# Reshaping a minibinder against ribosomal protein uS8

A proline, its rigid ring set in a loop near the C-terminus, is the most distinctive residue of this site on the small ribosomal subunit protein uS8 from an unclassified Parcubacteria group organism. The binder was a helical miniprotein of 64 residues. All structures here were computed, and every statement about binding rests on a predicted assessment of the interface, with nothing measured.

Target sequence: MLNALLTKIKNGQAVKKETVKEPYSKMNMAVLEILKKYNYIESVSTKSNSQKTIEVKLKYKNNKGVIHGVNNLSLPSRQLYVGYRDIRLVKQGFGLLVLSTPKGIMDGKSARKSKLGGQLLFEIW

Starting binder: QIEEMFAKLTDENRTMFRNMVKMMANAKDKAPAKRFFERNAEEFLKDPEYKGLGELMLVFLAQQ

Predicted starting complex, target first:
């Protein structure tokens, strides 16, 4: 699940791991590509033969993790939706909102530009 | 009718419809999910590229 991935990344960063591993899913991979695009992780890879495992290389700057916080907005018991007009900046523009839209997993800035709302997944900064 | 409308969509719009249906199927509280589904359909109707998708979404919603 997405929450397990985010928890592994945050905990791995806290103990300065080089990589963390998570079972493959299309959702997890799409999320990780966005995190790489916005420089929250160094890289993401999979084994082509099995597609069972994603390996995430964590990113550090000056021996400190680049991720300062993660706010999970998607719980099985509570699902939140936003229209594109209501997408707000995260941490005054220094963070990133990630949501699930009709076109797939998108960051909030891209979703707003495309005039697509979605189900909120998480914020990261 | 839904199947015929779906078959007329582009591959991109078929994927978008499936994603919207999945989102609504996974919702614990259907009321906010239905409002969100409807609002998206209304926006899609305003764009000729997505008009068929918007129409299909509204037909689908009416059968719920």
């Amino acid at each position: 699940m997405l929450n397990a991935l985010l928890t592994k990344i945050k905990n791995g960063q806290a103990v300065k791991k080089e990589t963390v591993k998570e079972p493959y899913s299309k959702m997890n991979m799409a999320v990780l590509e966005i995190l790489k695009k916005y420089n929250y992780i160094e890289s993401v890879s999979t084994k082509s033969n099995s597609q069972k495992t994603i390996e995430v290389k964590l990113k550090y700057k000056n021996n400190k993790g680049v991720i300062h916080g993660v706010n999970n907005l998607s719980l099985p018991s509570r699902q939140l939706y936003v229209g594109y007009r209501d997408i707000r900046l995260v941490k005054q523009g220094f963070g990133l909102l990630v949501l699930s839209t009709p076109k797939g997993i998108m960051d909030g800035k891209s979703a707003r530009k495309s005039k697509l709302g979605g189900q909120l997944l998480f914020e990261i900064w | 009718q839904i199947e015929e409308m779906f078959a007329k969509l582009t591959d991109e719009n078929r994927t978008m419809f499936r994603n919207m249906v999945k989102m609504m199927a996974n919702a614990k509280d259907k009321a906010p999910a239905k409002r969100f589904f409807e609002r998206n359909a209304e926006e899609f109707l305003k764009d000729p590229e997505y008009k068929g998708l918007g129409e299909l979404m509204l037909v689908f919603l009416a059968q719920q």

## The binder's third helix and the loop after it

The first variant, E43M/K46I, replaced two charged residues in the binder's third helix with hydrophobic ones. The starting design had no reliable placement on the target, so neither Glu43 nor Lys46 had known partners. The variant ranked lower and was just as hard to place, leaving no contacts to explain the result.

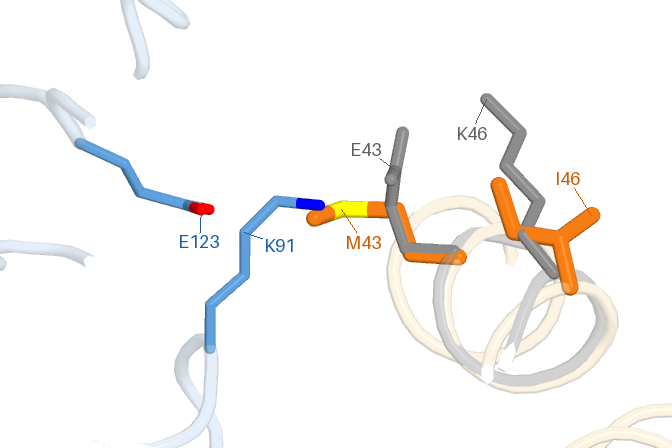
E43M/K46I near target Lys91 and Glu123, with the old binder laid onto the new pose, old side chains in gray, new ones in orange and target residues in blue. Only one of the repeated predictions is pictured each time, with dashes for its possible hydrogen bonds; only those that persist from model to model count as bonds in the text.

F44V shrank an aromatic residue of the same helix, whose contacts were likewise unknown. It came out behind the start, again without a trustworthy pose.

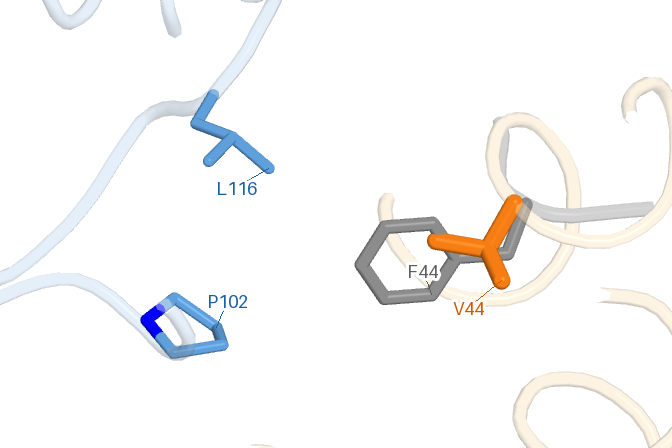
F44V with target Pro102 and Leu116.

F36W/Y50H enlarged binder Phe36 and put histidine in the loop after the helix, neither position having an assignable partner. The model judged it less likely to bind. Its placement stayed uncertain, and the two changes could not be separated.

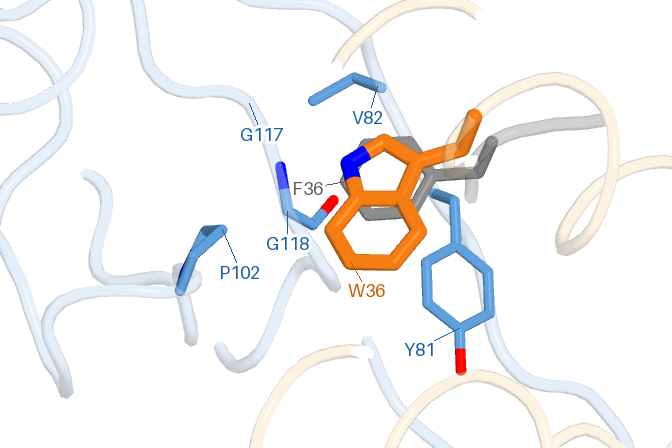
F36W with target Tyr81, Val82, Pro102, Gly117 and Gly118.

E43Y exchanged binder Glu43, its contacts still undefined, for an aromatic residue. This ranked below the start and gave no dependable pose to interpret.

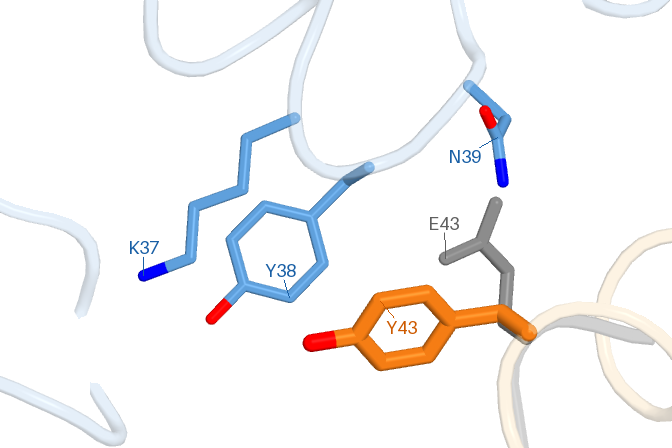
E43Y near target Lys37, Tyr38 and Asn39, with the old binder laid onto the new pose.

## The binder's helical scaffold

K8G removed the side chain of Lys8, in the first helix of the still unplaced binder. It came out ahead in the prediction and became the running best. The complex now had a credible pose, although Gly8 made no lasting contact with the target. Glycine usually destabilizes a helix, so it may have altered how the binder's helices sat together, but the contacts offered no explanation.

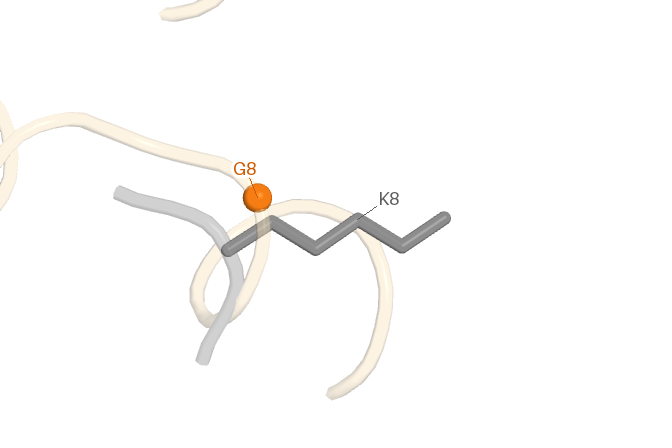
K8G, with no target residue close enough to be drawn.

On that background, E38K/L45A changed two third-helix residues, neither of which touched the target consistently. The variant ranked higher, and both changes were carried forward. The new residues also stayed off the target, but binder Met20 now packed against target Pro102, and binder Met23 moved from target Ser100 to Tyr81. This suggested an indirect adjustment of the binding face that could not be credited to either change alone.

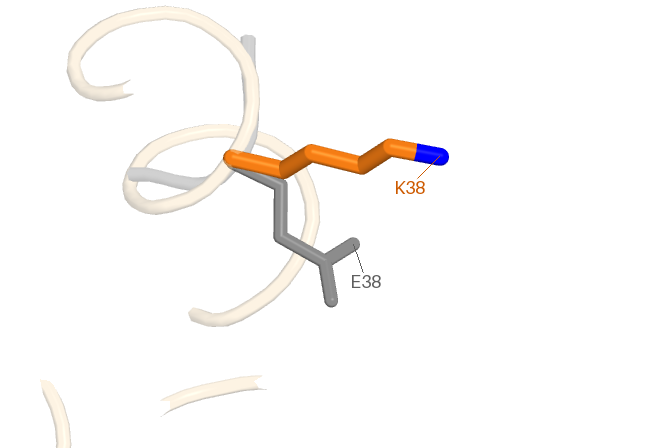
E38K, with no target residue near enough to show.

## Around target Tyr81 and Pro102

F36W was next tried by itself. In the running best, binder Phe36 lay against target Tyr81, Gly117 and Gly118. The variant ranked far lower, and the model could no longer place it with confidence. Glycines let a ring approach the target's backbone closely, and the larger indole probably did not fit a space that suited a phenyl ring.

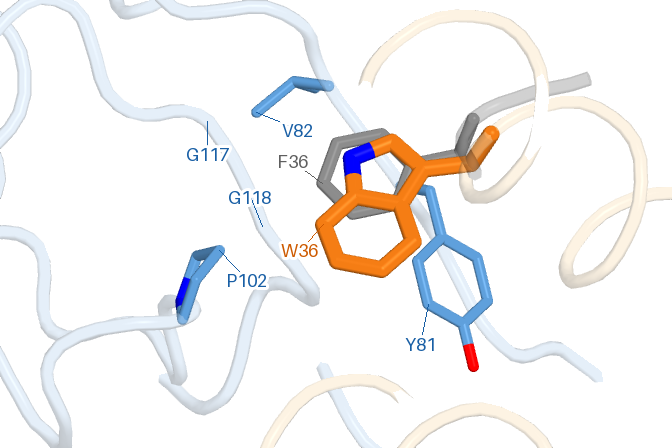
F36W with target Tyr81, Val82, Pro102, Gly117 and Gly118.

F44W enlarged binder Phe44, which rested on target Pro102 and Leu116. It fell behind in the prediction. Trp44 kept Pro102 but lost Leu116, while elsewhere binder Phe36 gained target Val82 and binder Met23 left target Tyr81. As valine had also ranked lower here, albeit in an unplaced design, phenylalanine seemed about the size this patch could use.

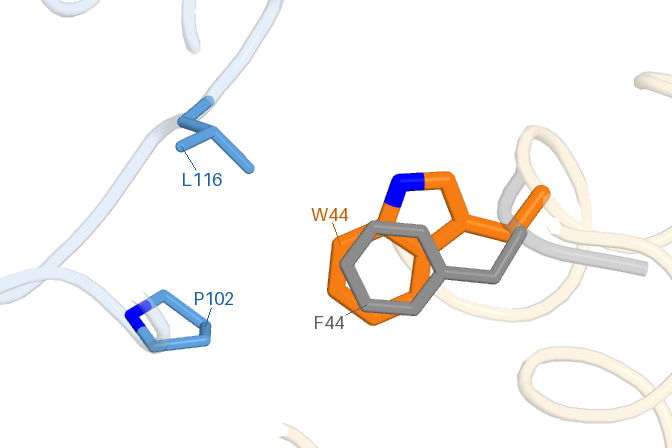
F44W with target Pro102 and Leu116.

N19I altered the binder's second helix, where Asn19 both packed against target Pro102 and hydrogen-bonded to its backbone. By the model, this variant was much less likely to bind, and its pose became uncertain. Isoleucine can pack against a proline, but its side chain cannot hydrogen-bond, so the missing polar link was the likely cost.

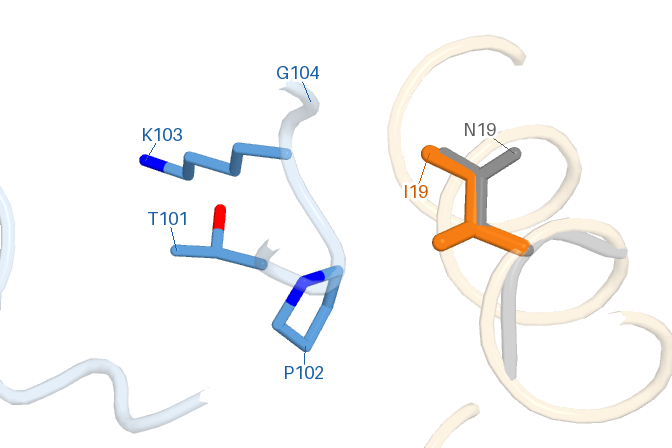
N19I with target Thr101, Pro102, Lys103 and Gly104, the variant laid onto the earlier design's pose.

M20H changed the neighboring binder residue, Met20, which also leaned on target Pro102. It came out far behind, with no reliable placement. A rigid, polar imidazole was presumably a poor substitute for a flexible, nonpolar chain beside the proline ring.

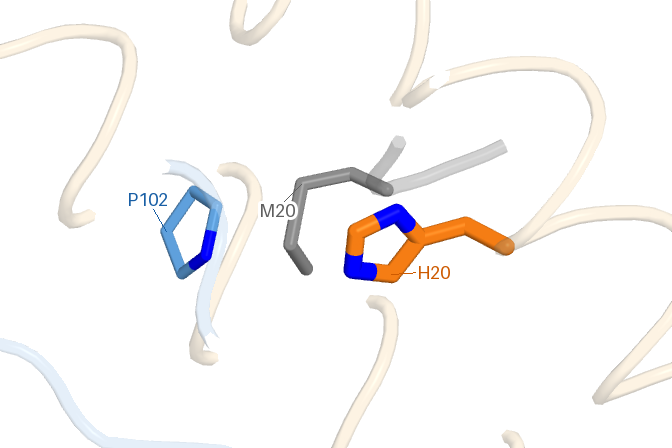
M20H with target Pro102.

## From target Arg85 to Tyr81

E43L replaced binder Glu43, which formed a salt bridge with target Arg85 in the running best. The variant ranked much lower and lost its defined pose. Leucine cannot pair with arginine's positive charge. The earlier methionine and tyrosine variants also lacked the carboxylate, which was consistent with a preference for an acid here, though their uncertain poses made them weaker evidence.

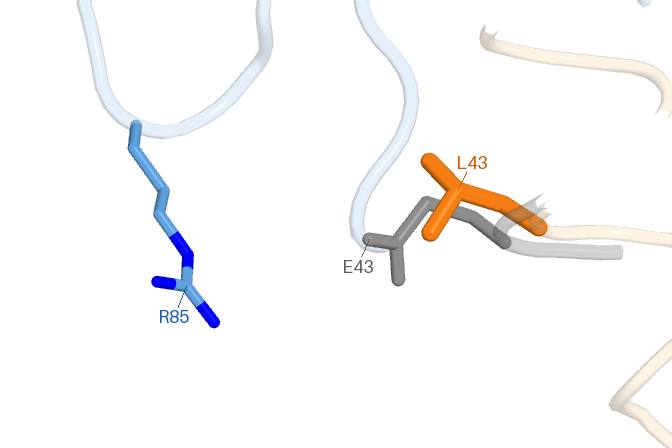
E43L with target Arg85.

P32K changed binder Pro32, early in the third helix, which only grazed target Tyr81. The prediction put it far behind the running best and could not settle on a pose. So light a contact hardly explained the loss; the proline may have mattered more for shaping the start of the helix that carried Phe36.

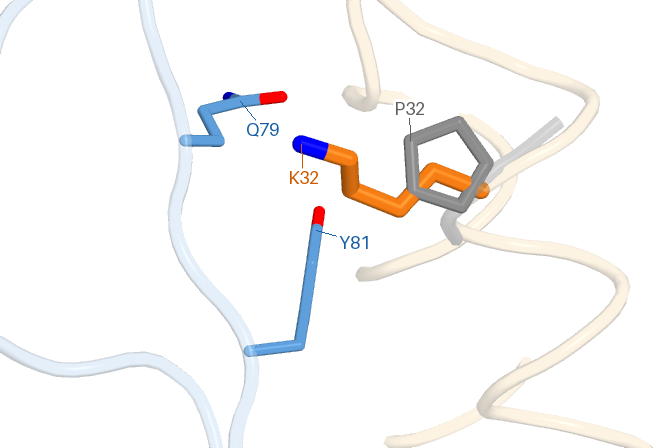
P32K with target Gln79 and Tyr81.

F36Q put a polar amide where binder Phe36 met target Tyr81, Gly117 and Gly118. The model rated it far less likely to bind, and no convincing pose remained. Glutamine probably could not supply the flat, nonpolar surface of the ring. Taken with tryptophan, this suggested that both size and chemistry were constrained here.

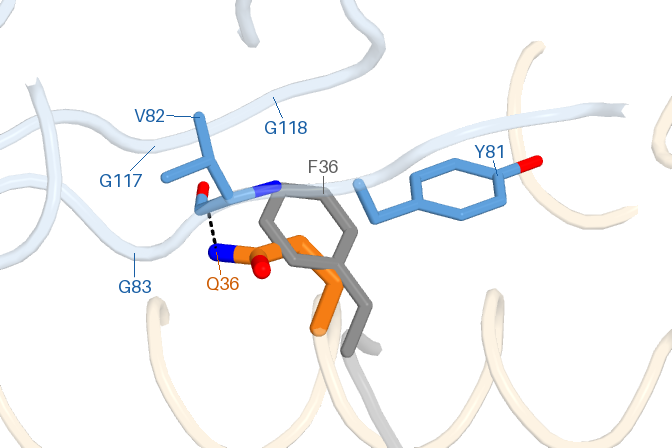
F36Q with target Tyr81, Val82, Gly83, Gly117 and Gly118.

## The target loop from Lys115 to Gly117

N40Q lengthened binder Asn40, which just brushed target Pro102, by one methylene. It ranked far higher and became the running best. Gln40 hydrogen-bonded to the backbone of target Lys115 and Gly117 and packed against Leu116. The extra length apparently brought the same amide within reach of backbone groups that asparagine had not engaged.

The surrounding interface shifted too. Binder Met23 returned from target Tyr81 to Ser100, binder Phe36 added target Val82, and binder Glu43 packed against target Tyr84. Binder Met20 left target Pro102, and binder Tyr50 lost a hydrogen bond to target Lys103.

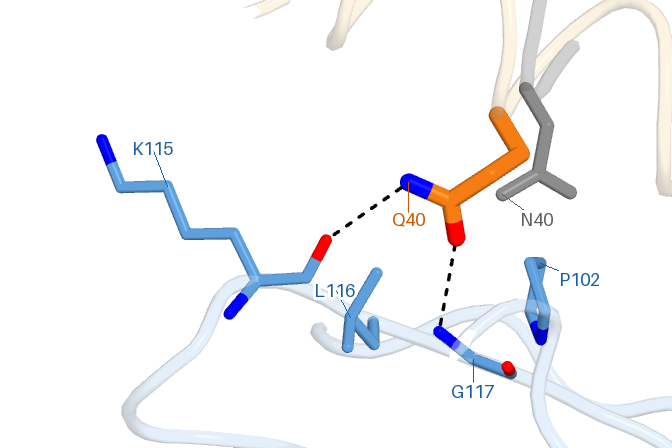
N40Q with target Pro102, Lys115, Leu116 and Gly117.

## The margins of the binder's second and fourth helices

N13Q made the same extension at binder Asn13, a second-helix residue with no persistent target contact. It ranked about level with the running best and was not kept. Gln13 found no partner either, suggesting that a longer amide helped only where there was something to reach.

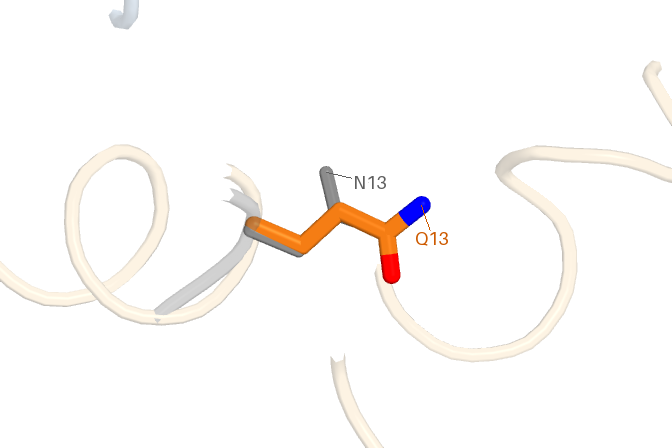
N13Q, with no target residue close enough to be drawn.

N13Q/A62P combined that change with a proline in the binder's fourth helix, where Ala62 also stood clear of the target. The prediction was essentially unchanged, so the running best stayed. Neither new residue engaged the target.

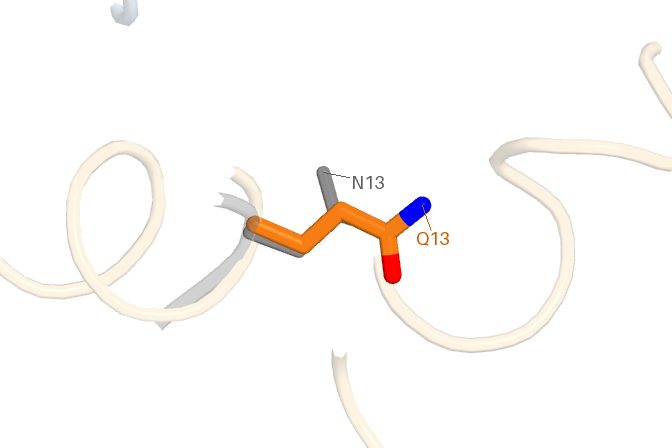
N13Q from the N13Q/A62P variant, with no target residue near enough to show.

A62P alone again replaced that noncontacting alanine. The variant was about as likely to bind, by the model, and was not carried forward. Pro62 stayed off the target, and although binder Tyr50 regained its hydrogen bond to target Lys103, this brought no evident advantage. So near the C-terminus, a proline probably had little helix left to disrupt.

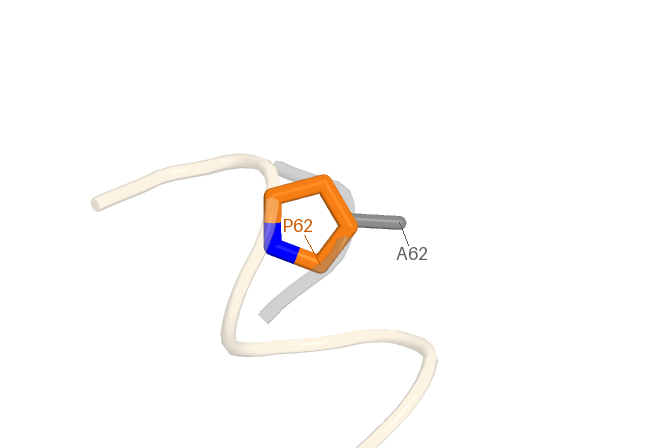
A62P, with no target residue close enough to be drawn.

## The complete interface

The best design overall was K8G/E38K/N40Q/L45A, which ranked far above the start and had a confidently predicted interface. Of its changed residues, only Gln40 made steady contact with the target.

Final binder: QIEEMFAGLTDENRTMFRNMVKMMANAKDKAPAKRFFKRQAEEFAKDPEYKGLGELMLVFLAQQ

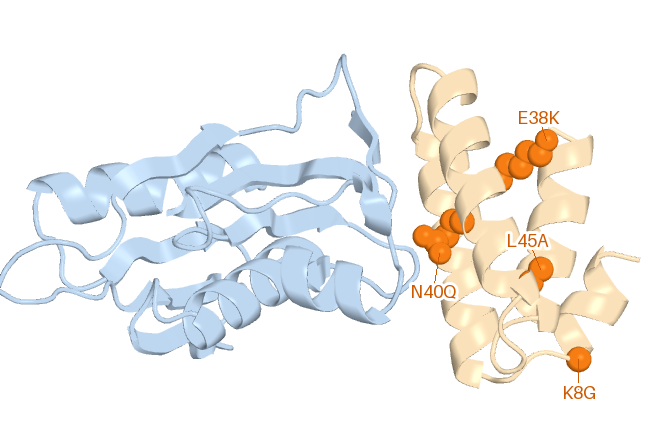
The whole final complex, with the target in pale blue, the binder in pale orange and side chains that differ from the start as orange spheres.

The predictions favored a binder that combined closely sized nonpolar groups with hydrogen bonds to the target's backbone. On the third helix, that meant phenylalanine at 36 against target Tyr81, Val82, Gly117 and Gly118, and phenylalanine at 44 against Leu116. Position 40 called for an amide long enough to reach the backbone of target Lys115 and Gly117, and position 43 for an acid to pair with target Arg85.

On the binder's second helix, the model favored asparagine at 19 to bond to the backbone of target Pro102. Binder Met16 packed on target Pro102 and Lys103, Met23 on Ser100, and Glu12 formed a salt bridge with Lys103. Farther along, binder Asn26 and Lys28 made backbone hydrogen bonds with target Gln79, and Ala33 touched Tyr81. These supporting positions were never varied, so their preferences remained untested.

The predictions argued against tryptophan at binder position 36 or 44, glutamine at 36, valine at 44, and hydrophobic replacements for Asn19 or Glu43. They also disfavored histidine for Met20 and lysine for Pro32, even though neither original residue was among the final contacts.